Designing a minibinder for a DUF6915 family protein

The target, a DUF6915 family protein from Candidatus Rhodoblastus alkanivorans, has this sequence: MSHAHFHAQSSARRFGGAPDDYLAIHQWFDATKEMWADARHRALRHHSQGIFECERQFGVTIPNAAGKDVPVRLIGEQHIMEDCGGIIPTVADWLSAIRFEPWMNFGYRRSLAVEQGDRAAPVPNARRENKPPARVIQSAHTASPSNVAPKFRAPKFRAPEPSAPEPYARDITRIRRRVATHASLEF

The starting binder, 68 residues long, is: MRLFKRPIDREMYYIVLNDARRRGLTIDDLPEIFEAFLRLYQAVFPDVPEERIREIFDVPLARQALAR

Folding the sequences together gives this model.
Amino acid sequence: MSHAHFHAQSSARRFGGAPDDYLAIHQWFDATKEMWADARHRALRHHSQGIFECERQFGVTIPNAAGKDVPVRLIGEQHIMEDCGGIIPTVADWLSAIRFEPWMNFGYRRSLAVEQGDRAAPVPNARRENKPPARVIQSAHTASPSNVAPKFRAPKFRAPEPSAPEPYARDITRIRRRVATHASLEF
Amino acid sequence: MRLFKRPIDREMYYIVLNDARRRGLTIDDLPEIFEAFLRLYQAVFPDVPEERIREIFDVPLARQALAR
């Protein structure tokens, strides 16, 4: 049974219908293994952009055998979370895991960052950490969620309160740069 | 065909949603999650009104995403 069939069975359990309703979407996410034999092929589609392209390929919803319109975004989220340990990486998350090689930046010349005044320090390849800003201050508002319940487990963590530093500062900087670049290229 | 969201809007959405999941936030925390998205979105696109950002966030889909 292919890996895509396991995902399709999961989608049917979550959204109803039959596994065949979802198989094409899951095969689409995994089709990039034809380009690269190990799990790194997932860098091509297992991310936030891949979910967007999945919707462009299959539509915003698909009908299932139970007569429901299932959001393709949720099917894609499930596929990626099942493969990526419960998260949905961004493109930047994948790129941060790629070893920098000098040929990747040949066109920009290494000195460009120095001339633009980024940092005088000569460690050009050390700054790229996409460590999850996710450890955004653990702002706890109620230390324990709540409840109790015999079957419910209270979530224990509560994010730190609003005095937290800019929780997405690195993401904001990266995204602003990307927006500026695209606007410039639209000419 | 109409696309309400650009790829960059979707990326910002998952930045916030992944953070919410790591913190164990639930459907009951959806206002806090939307507030985080609003702040992130306006930091990138300061002229976009909140009403438009609320449409982009798509509360019904976010509720389904947090339903587990």
């Amino acid at each position: 049974m292919s890996h895509a069939h396991f995902h399709a069975q999961s989608s049917a359990r979550r959204f109803g219908g039959a596994p065949d309703d979802y198989l094409a979407i899951h095969q689409w996410f995994d089709a990039t293994k034809e380009m690269w034999a190990d799990a790194r092929h997932r860098a091509l589609r297992h991310h936030s952009q891949g979910i967007f392209e999945c919707e462009r390929q299959f539509g915003v919803t698909i009908p299932n055998a139970a007569g429901k319109d299932v959001p393709v975004r949720l099917i894609g989220e499930q596929h990626i979370m099942e493969d990526c340990g419960g998260i949905i990486p961004t493109v930047a998350d994948w790129l941060s895991a790629i070893r920098f090689e000098p040929w990747m930046n040949f066109g920009y010349r290494r000195s460009l960052a120095v001339e633009q005044g980024d940092r005088a320090a000569p460690v050009p390849n050390a700054r790229r950490e996409n460590k999850p800003p996710a450890r955004v201050i653990q702002s706890a508002h109620t230390a324990s969620p709540s409840n109790v319940a015999p079957k419910f487990r209270a979530p224990k963590f509560r994010a730190p309160e609003p005095s937290a530093p800019e929780p997405y500062a690195r993401d904001i900087t990266r995204i602003r740069r990307r927006v500026a670049t695209h606007a410039s290229l639209e000419f | 065909m109409r696309l309400f969201k650009r790829p960059i809007d979707r990326e910002m959405y998952y930045i916030v949603l992944n953070d919410a999941r790591r913190r164990g936030l639930t459907i009951d925390d959806l206002p806090e999650i939307f507030e985080a998205f609003l702040r992130l979105y306006q930091a990138v696109f300061p002229d976009v009104p909140e009403e438009r950002i609320r449409e982009i966030f798509d509360v019904p889909l976010a509720r389904q995403a947090l339903a587990r």

The site on the target is mostly helical. It mixes hydrophobic residues such as Ile51, Phe52 and Leu74 with charged ones such as Arg14, Glu55, Arg73 and Glu77, and includes a loop bearing Ile88 and Thr90. All structures and binding effects described here are computed, and none has been measured. Each candidate makes substitutions in the current lead, the best binder so far, and is compared with it.

What does I27V do in the binder's second helix? The starting design has no reliable placement on the target, so Ile27 has no known partner. The candidate scores about level in the prediction and is set aside. Val27 makes no lasting contact with the target.

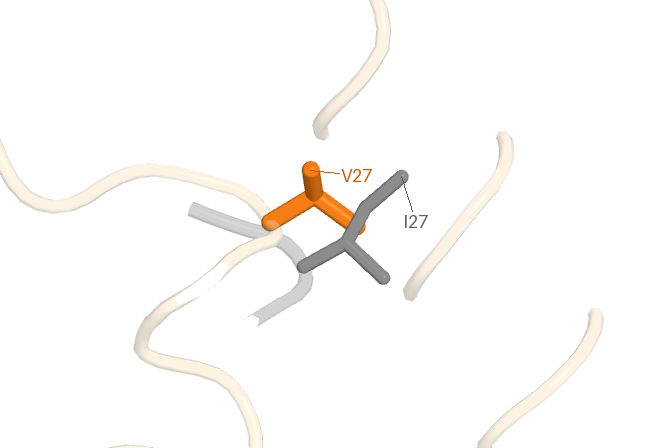
The I27V substitution, with no target residue near enough to draw; close-ups show old side chains in gray, new ones in orange and target residues in blue. Only one of the repeated predictions is pictured each time, with dashes for its possible hydrogen bonds; a bond that most other predictions lack is treated as absent in the text.

How do E11Y, I15F and N18S in the first helix fare alongside Q64V in the fourth? The old residues again have no defined contacts. This set comes out behind in the prediction. Its placement is also uncertain, so contacts cannot say why.

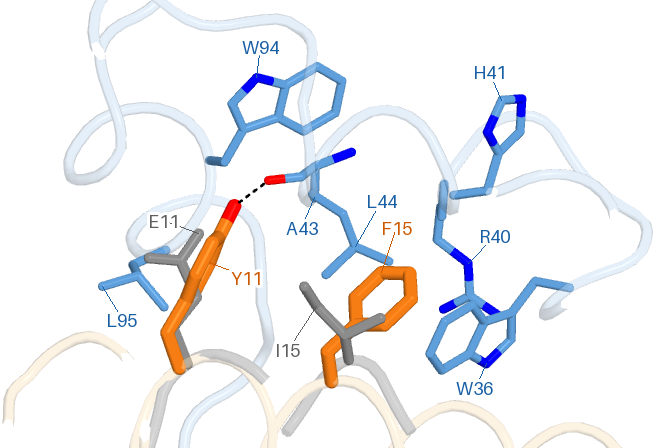
E11Y and I15F near target Trp36, Arg40, His41 and Trp94, with the old binder laid onto the new pose.

What about M12Y, Y14L, D19L and R22Y, all in the first helix and all without established partners? The candidate underperforms in silico. Trading two charges for more hydrophobic side chains, along with the other changes, yields no dependable binding mode.

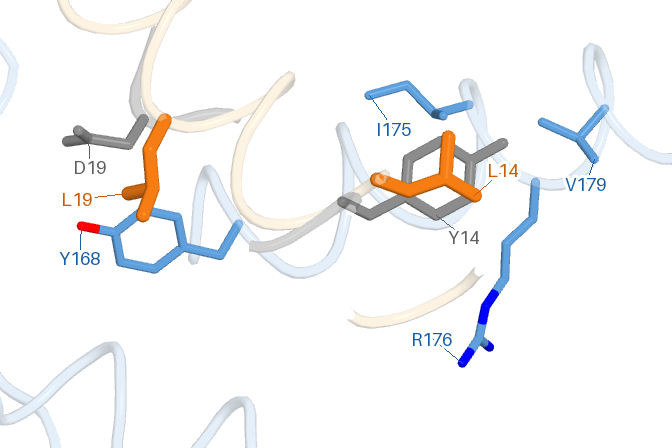
Y14L and D19L near target Tyr168, Ile175, Arg176 and Val179, with the old binder laid onto the new pose.

What happens with N18Q and R21A, at two more first-helix positions with undefined contacts? The pair is expected to reduce affinity. The binder still lacks a trustworthy position, leaving the cause open.

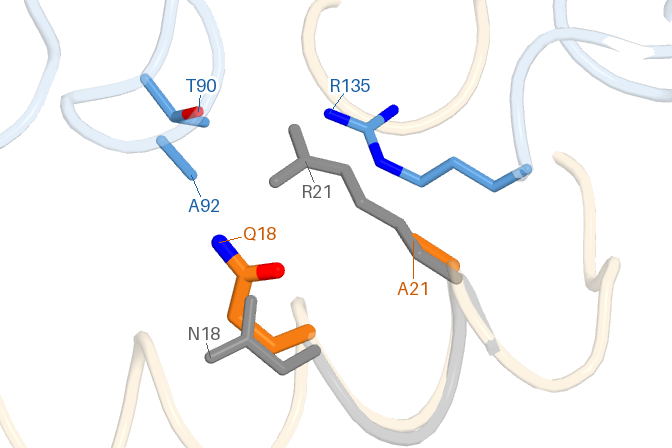
N18Q and R21A near target Thr90, Ala92 and Arg135, with the old binder laid onto the new pose.

How does the binder respond to R2Y in its opening loop and R10Y in its first helix? Neither arginine has an identifiable partner. The candidate comes out far ahead in the prediction and becomes the current lead.

The binder now has a defined pose. Tyr10 lies against target Ser48, Ile51, Phe52, Glu55 and Arg73, and hydrogen bonds to the last two. Tyrosine plausibly suits this patch because its ring covers hydrophobic surface while its hydroxyl meets the charged rim. Tyr2 finds no regular partner, which points toward Tyr10, though the two substitutions are not tested separately.

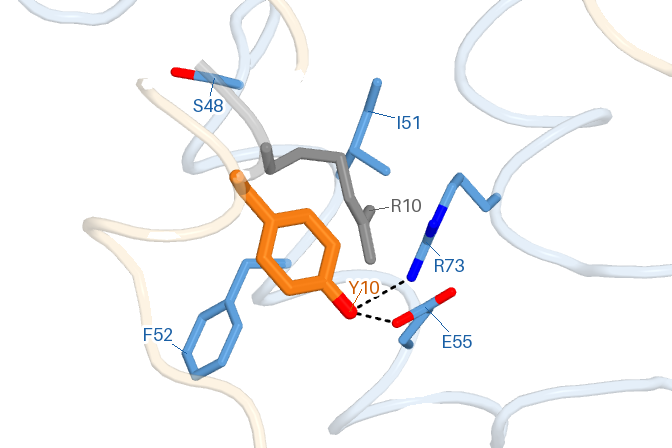
R10Y among target Ser48, Ile51, Phe52, Glu55 and Arg73.

What does L61E do in the fourth helix, where the leucine rests on target Pro71, Arg73 and Leu74? It scores below the current lead in the prediction. Glu61 keeps only Pro71, and the binder shifts, picking up contacts with target Tyr168, Asp171 and Arg178. Despite the nearby arginine, this spot seems to favor hydrophobic packing over a negative charge.

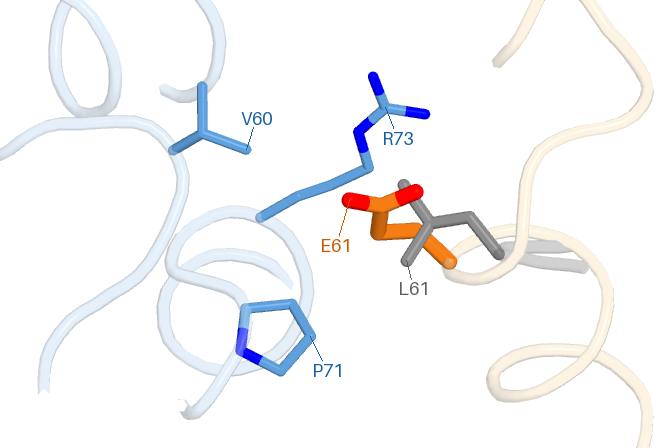
L61E near target Val60, Pro71 and Arg73, with the old binder laid onto the new pose.

What follows from R6Q, E11D, Y13W and R39I? Binder Arg6 grazes target Phe52, Tyr13 brushes target Arg73 and Glu77, and Arg39 skims the target's far end. Binder Glu11 is more engaged, hydrogen bonding to target Ser48, Thr90 and the backbone of Val91 and Ala92.

The candidate falls far behind in the prediction and loses its defined pose. The shorter aspartate may not reach those hydrogen-bond partners, but any of the four substitutions could contribute.

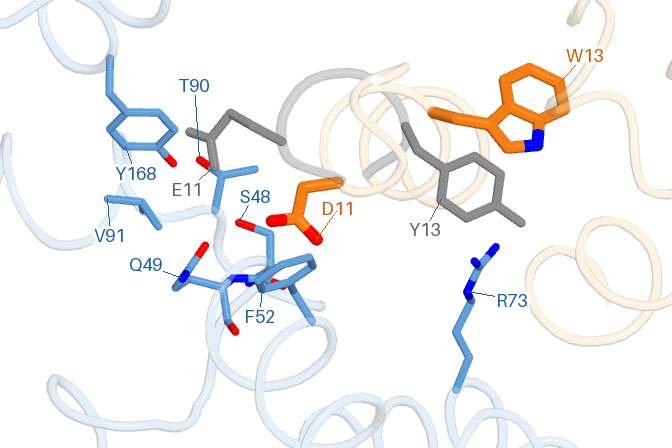
E11D and Y13W near target Ser48, Phe52, Arg73, Thr90 and Val91, with the candidate laid onto the earlier pose.

What of F4L and I15T? Binder Phe4, in the opening loop, has no persistent contact, and Ile15 lightly meets target Thr90 and Ile175. Predicted affinity is essentially unchanged, and the current lead stays. In a shifted pose, Thr15 sits against target Tyr168 and Asp171, while binder Glu11 loses its hydrogen bond to target Thr90. Gains and losses may cancel.

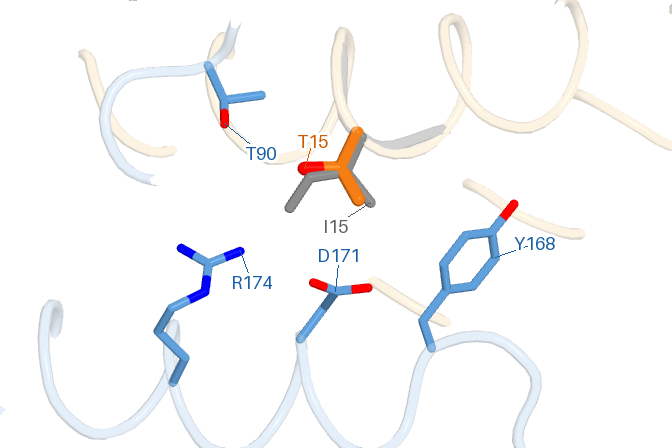
I15T near target Thr90, Tyr168, Asp171 and Arg174, with the old binder laid onto the new pose.

How do V16K and V44A fare? Binder Val16 has no regular target partner, while Val44, in the second helix, touches target Ile175. The pair strongly underperforms in silico. Lys16 reaches target Phe187, Ala44 loses its contact, and the binder moves, giving up the bond from its Glu11 to target Thr90. Both valines may also support the binder's own fold.

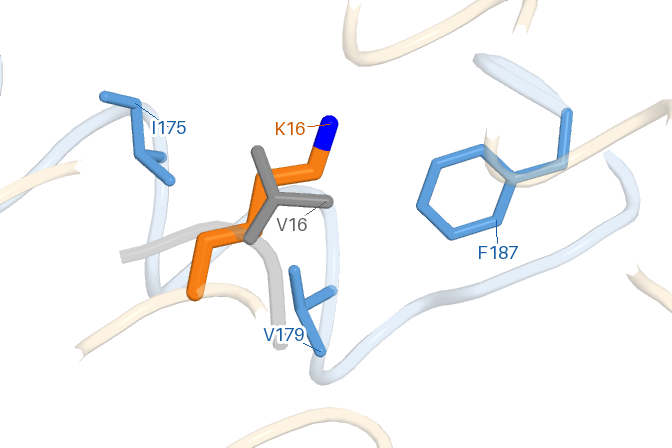
V16K near target Ile175, Val179 and Phe187, with the old binder laid onto the new pose.

What is the effect of I8L and Q42R? Binder Ile8 leans on target Ile175, and Gln42, in the second helix, stays clear of the target. The pair is expected to enhance affinity and is carried forward. Leu8 keeps the same partner and Arg42 gains none, but binder Lys5 forms a salt bridge with target Glu55. Any benefit may therefore be indirect.

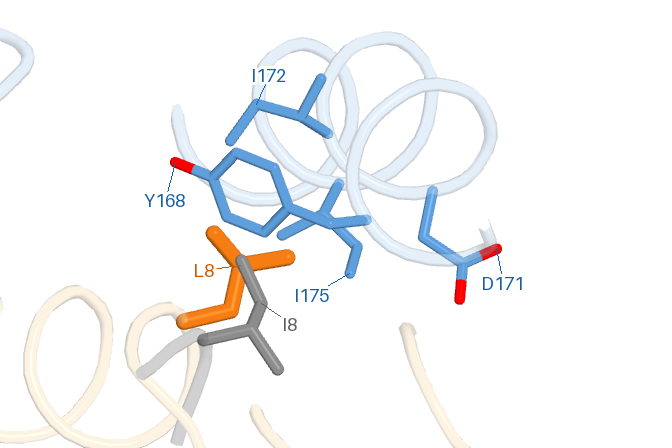
I8L near target Tyr168, Asp171, Ile172 and Ile175.

What does E11R do, replacing the glutamate that bonds to target Ser48, Thr90 and the Val91 and Ala92 backbone? It scores far below the current lead in the prediction. The pose moves, and Arg11 touches Thr90 without those hydrogen bonds, close to the like charge of target Arg178. Backbone NH groups need an acceptor, which glutamate offers and the arginine side chain does not. With the earlier aspartate candidate, this suggests that both chemistry and reach matter.

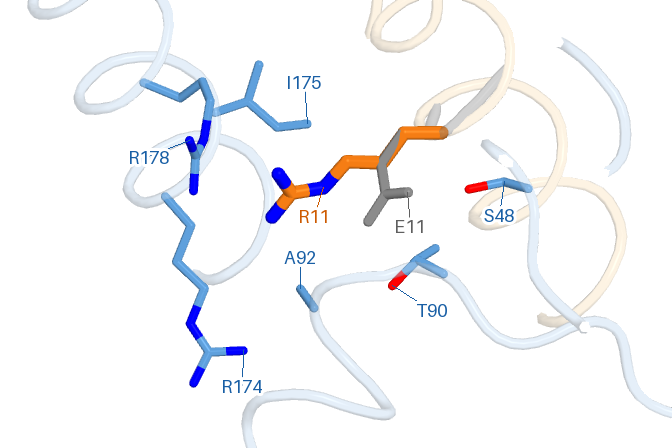
E11R near target Ser48, Thr90, Ala92 and Arg178, with the old binder laid onto the new pose.

And Y10R with V44D? Binder Tyr10 spans the patch around target Phe52, bonding to Glu55 and Arg73, while binder Val44 contacts target Ile175. A large drop in affinity is predicted.

Arg10 keeps Phe52 and forms a salt bridge with Glu55, but sits near the positive Arg73 and no longer covers Ile51. Asp44 loses its contact, and the shifted binder forfeits its Lys5 salt bridge. This fits a preference for tyrosine at position 10, although both candidates that replace Val44 fare poorly, so that loss may matter too.

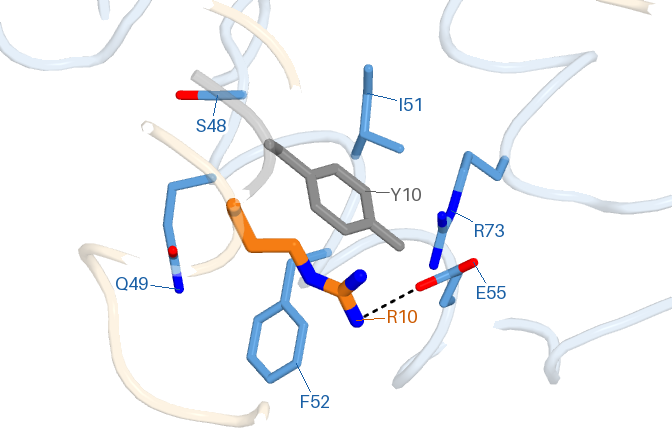
Y10R among target Ser48, Gln49, Ile51, Phe52, Glu55 and Arg73.

What comes of A65S in the fourth helix, where the alanine only just reaches target Arg14, Leu74 and Glu77? It outperforms the current lead in silico and takes its place. Ser65 hydrogen bonds to Glu77. The added hydroxyl probably turns a marginal contact into a specific one with little extra bulk.

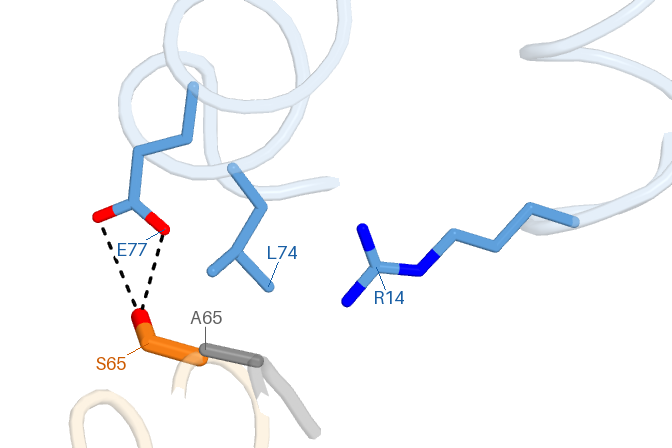
A65S beside target Arg14, Leu74 and Glu77.

How do R39G, L40M, Q64D and R68Q work together? In the binder's second helix, Arg39 grazes target Glu166 and Pro167, and Leu40 meets target Ile172. Binder Gln64 touches target Leu74 and has a backbone hydrogen bond to target Arg14, while binder Arg68 lies against that same arginine. The set comes out ahead in the prediction and is kept.

Gln68 now hydrogen bonds to target Arg14 and Glu77, and Asp64 retains only the Leu74 contact. Gly39 and Met40 have no stable partners, and as the pose shifts, binder positions 8 and 15 let go of target Tyr168, Asp171 and Ile175. Relief of repulsion near Arg14 is a plausible reason for the gain, but no single substitution can be credited.

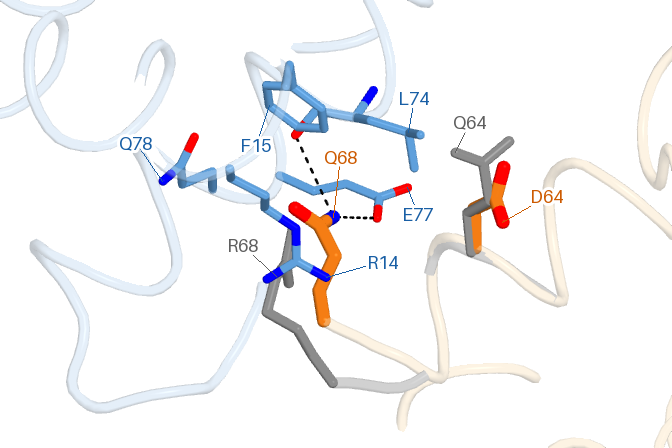
R68Q and Q64D near target Arg14, Phe15, Leu74, Glu77 and Gln78, with the old binder laid onto the new pose.

What do R6N, Y13Q, R22H and I56V bring? Binder Arg6 brushes target Phe52, and Arg22 has no consistent partner. Binder Tyr13 rests on target Arg73, to which Ile56, in the third helix, makes a backbone hydrogen bond. The candidate scores far lower in the prediction and has no reliable pose. Weaker support around Arg73 is one possibility, but the substitutions cannot be disentangled.

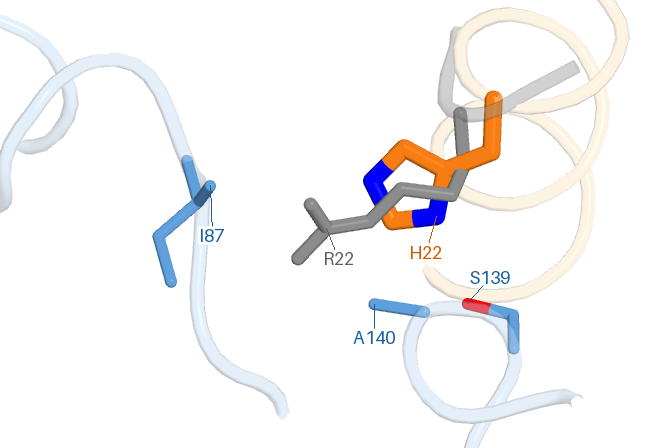
R22H near target Ile87, Ser139 and Ala140, with the candidate laid onto the earlier pose.

The best design overall carries R2Y, I8L, R10Y, R39G, L40M, Q42R, Q64D, A65S and R68Q. It comes out far ahead of the start in the prediction, with a confidently modelled interface: MYLFKRPLDYEMYYIVLNDARRRGLTIDDLPEIFEAFLGMYRAVFPDVPEERIREIFDVPLARDSLAQ

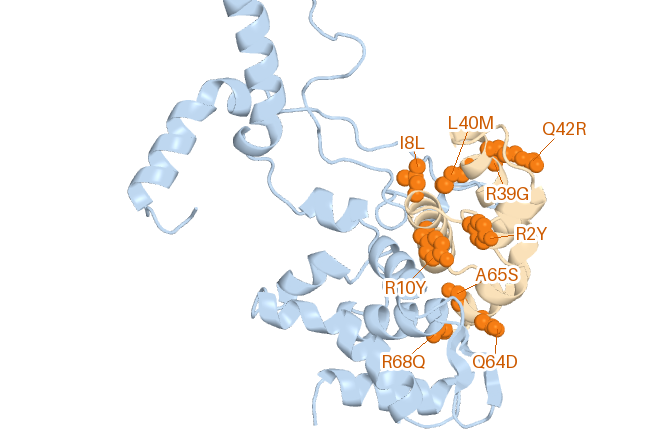
The final complex, with the target in pale blue, the binder in pale orange and side chains that differ from the start as orange spheres.

What does this target want from a binder? The predictions favor a first helix with tyrosine at position 10, over target Ile51 and Phe52, and glutamate at 11, accepting hydrogen bonds from target Ser48 and the Val91 and Ala92 backbone. In the final model, binder Tyr13 and Tyr14 also lie against target Arg73, binder Asn18 bonds to the target's Ile88 backbone, and binder Lys5 and Arg21 form salt bridges with target Glu55 and Glu77, respectively. None of these supporting residues is tested alone.

At the binder's other end, the predictions favor a hydrophobic leucine at 61, against target Pro71 and Leu74, and a small hydrogen-bond donor at 65 for target Glu77. Neutral, polar glutamine at 68 appears to suit target Arg14. They argue against arginine at 11 and glutamate at 61 and, less directly, against arginine at 10 or 68, shortening Glu11, and replacing Tyr13 or Val44.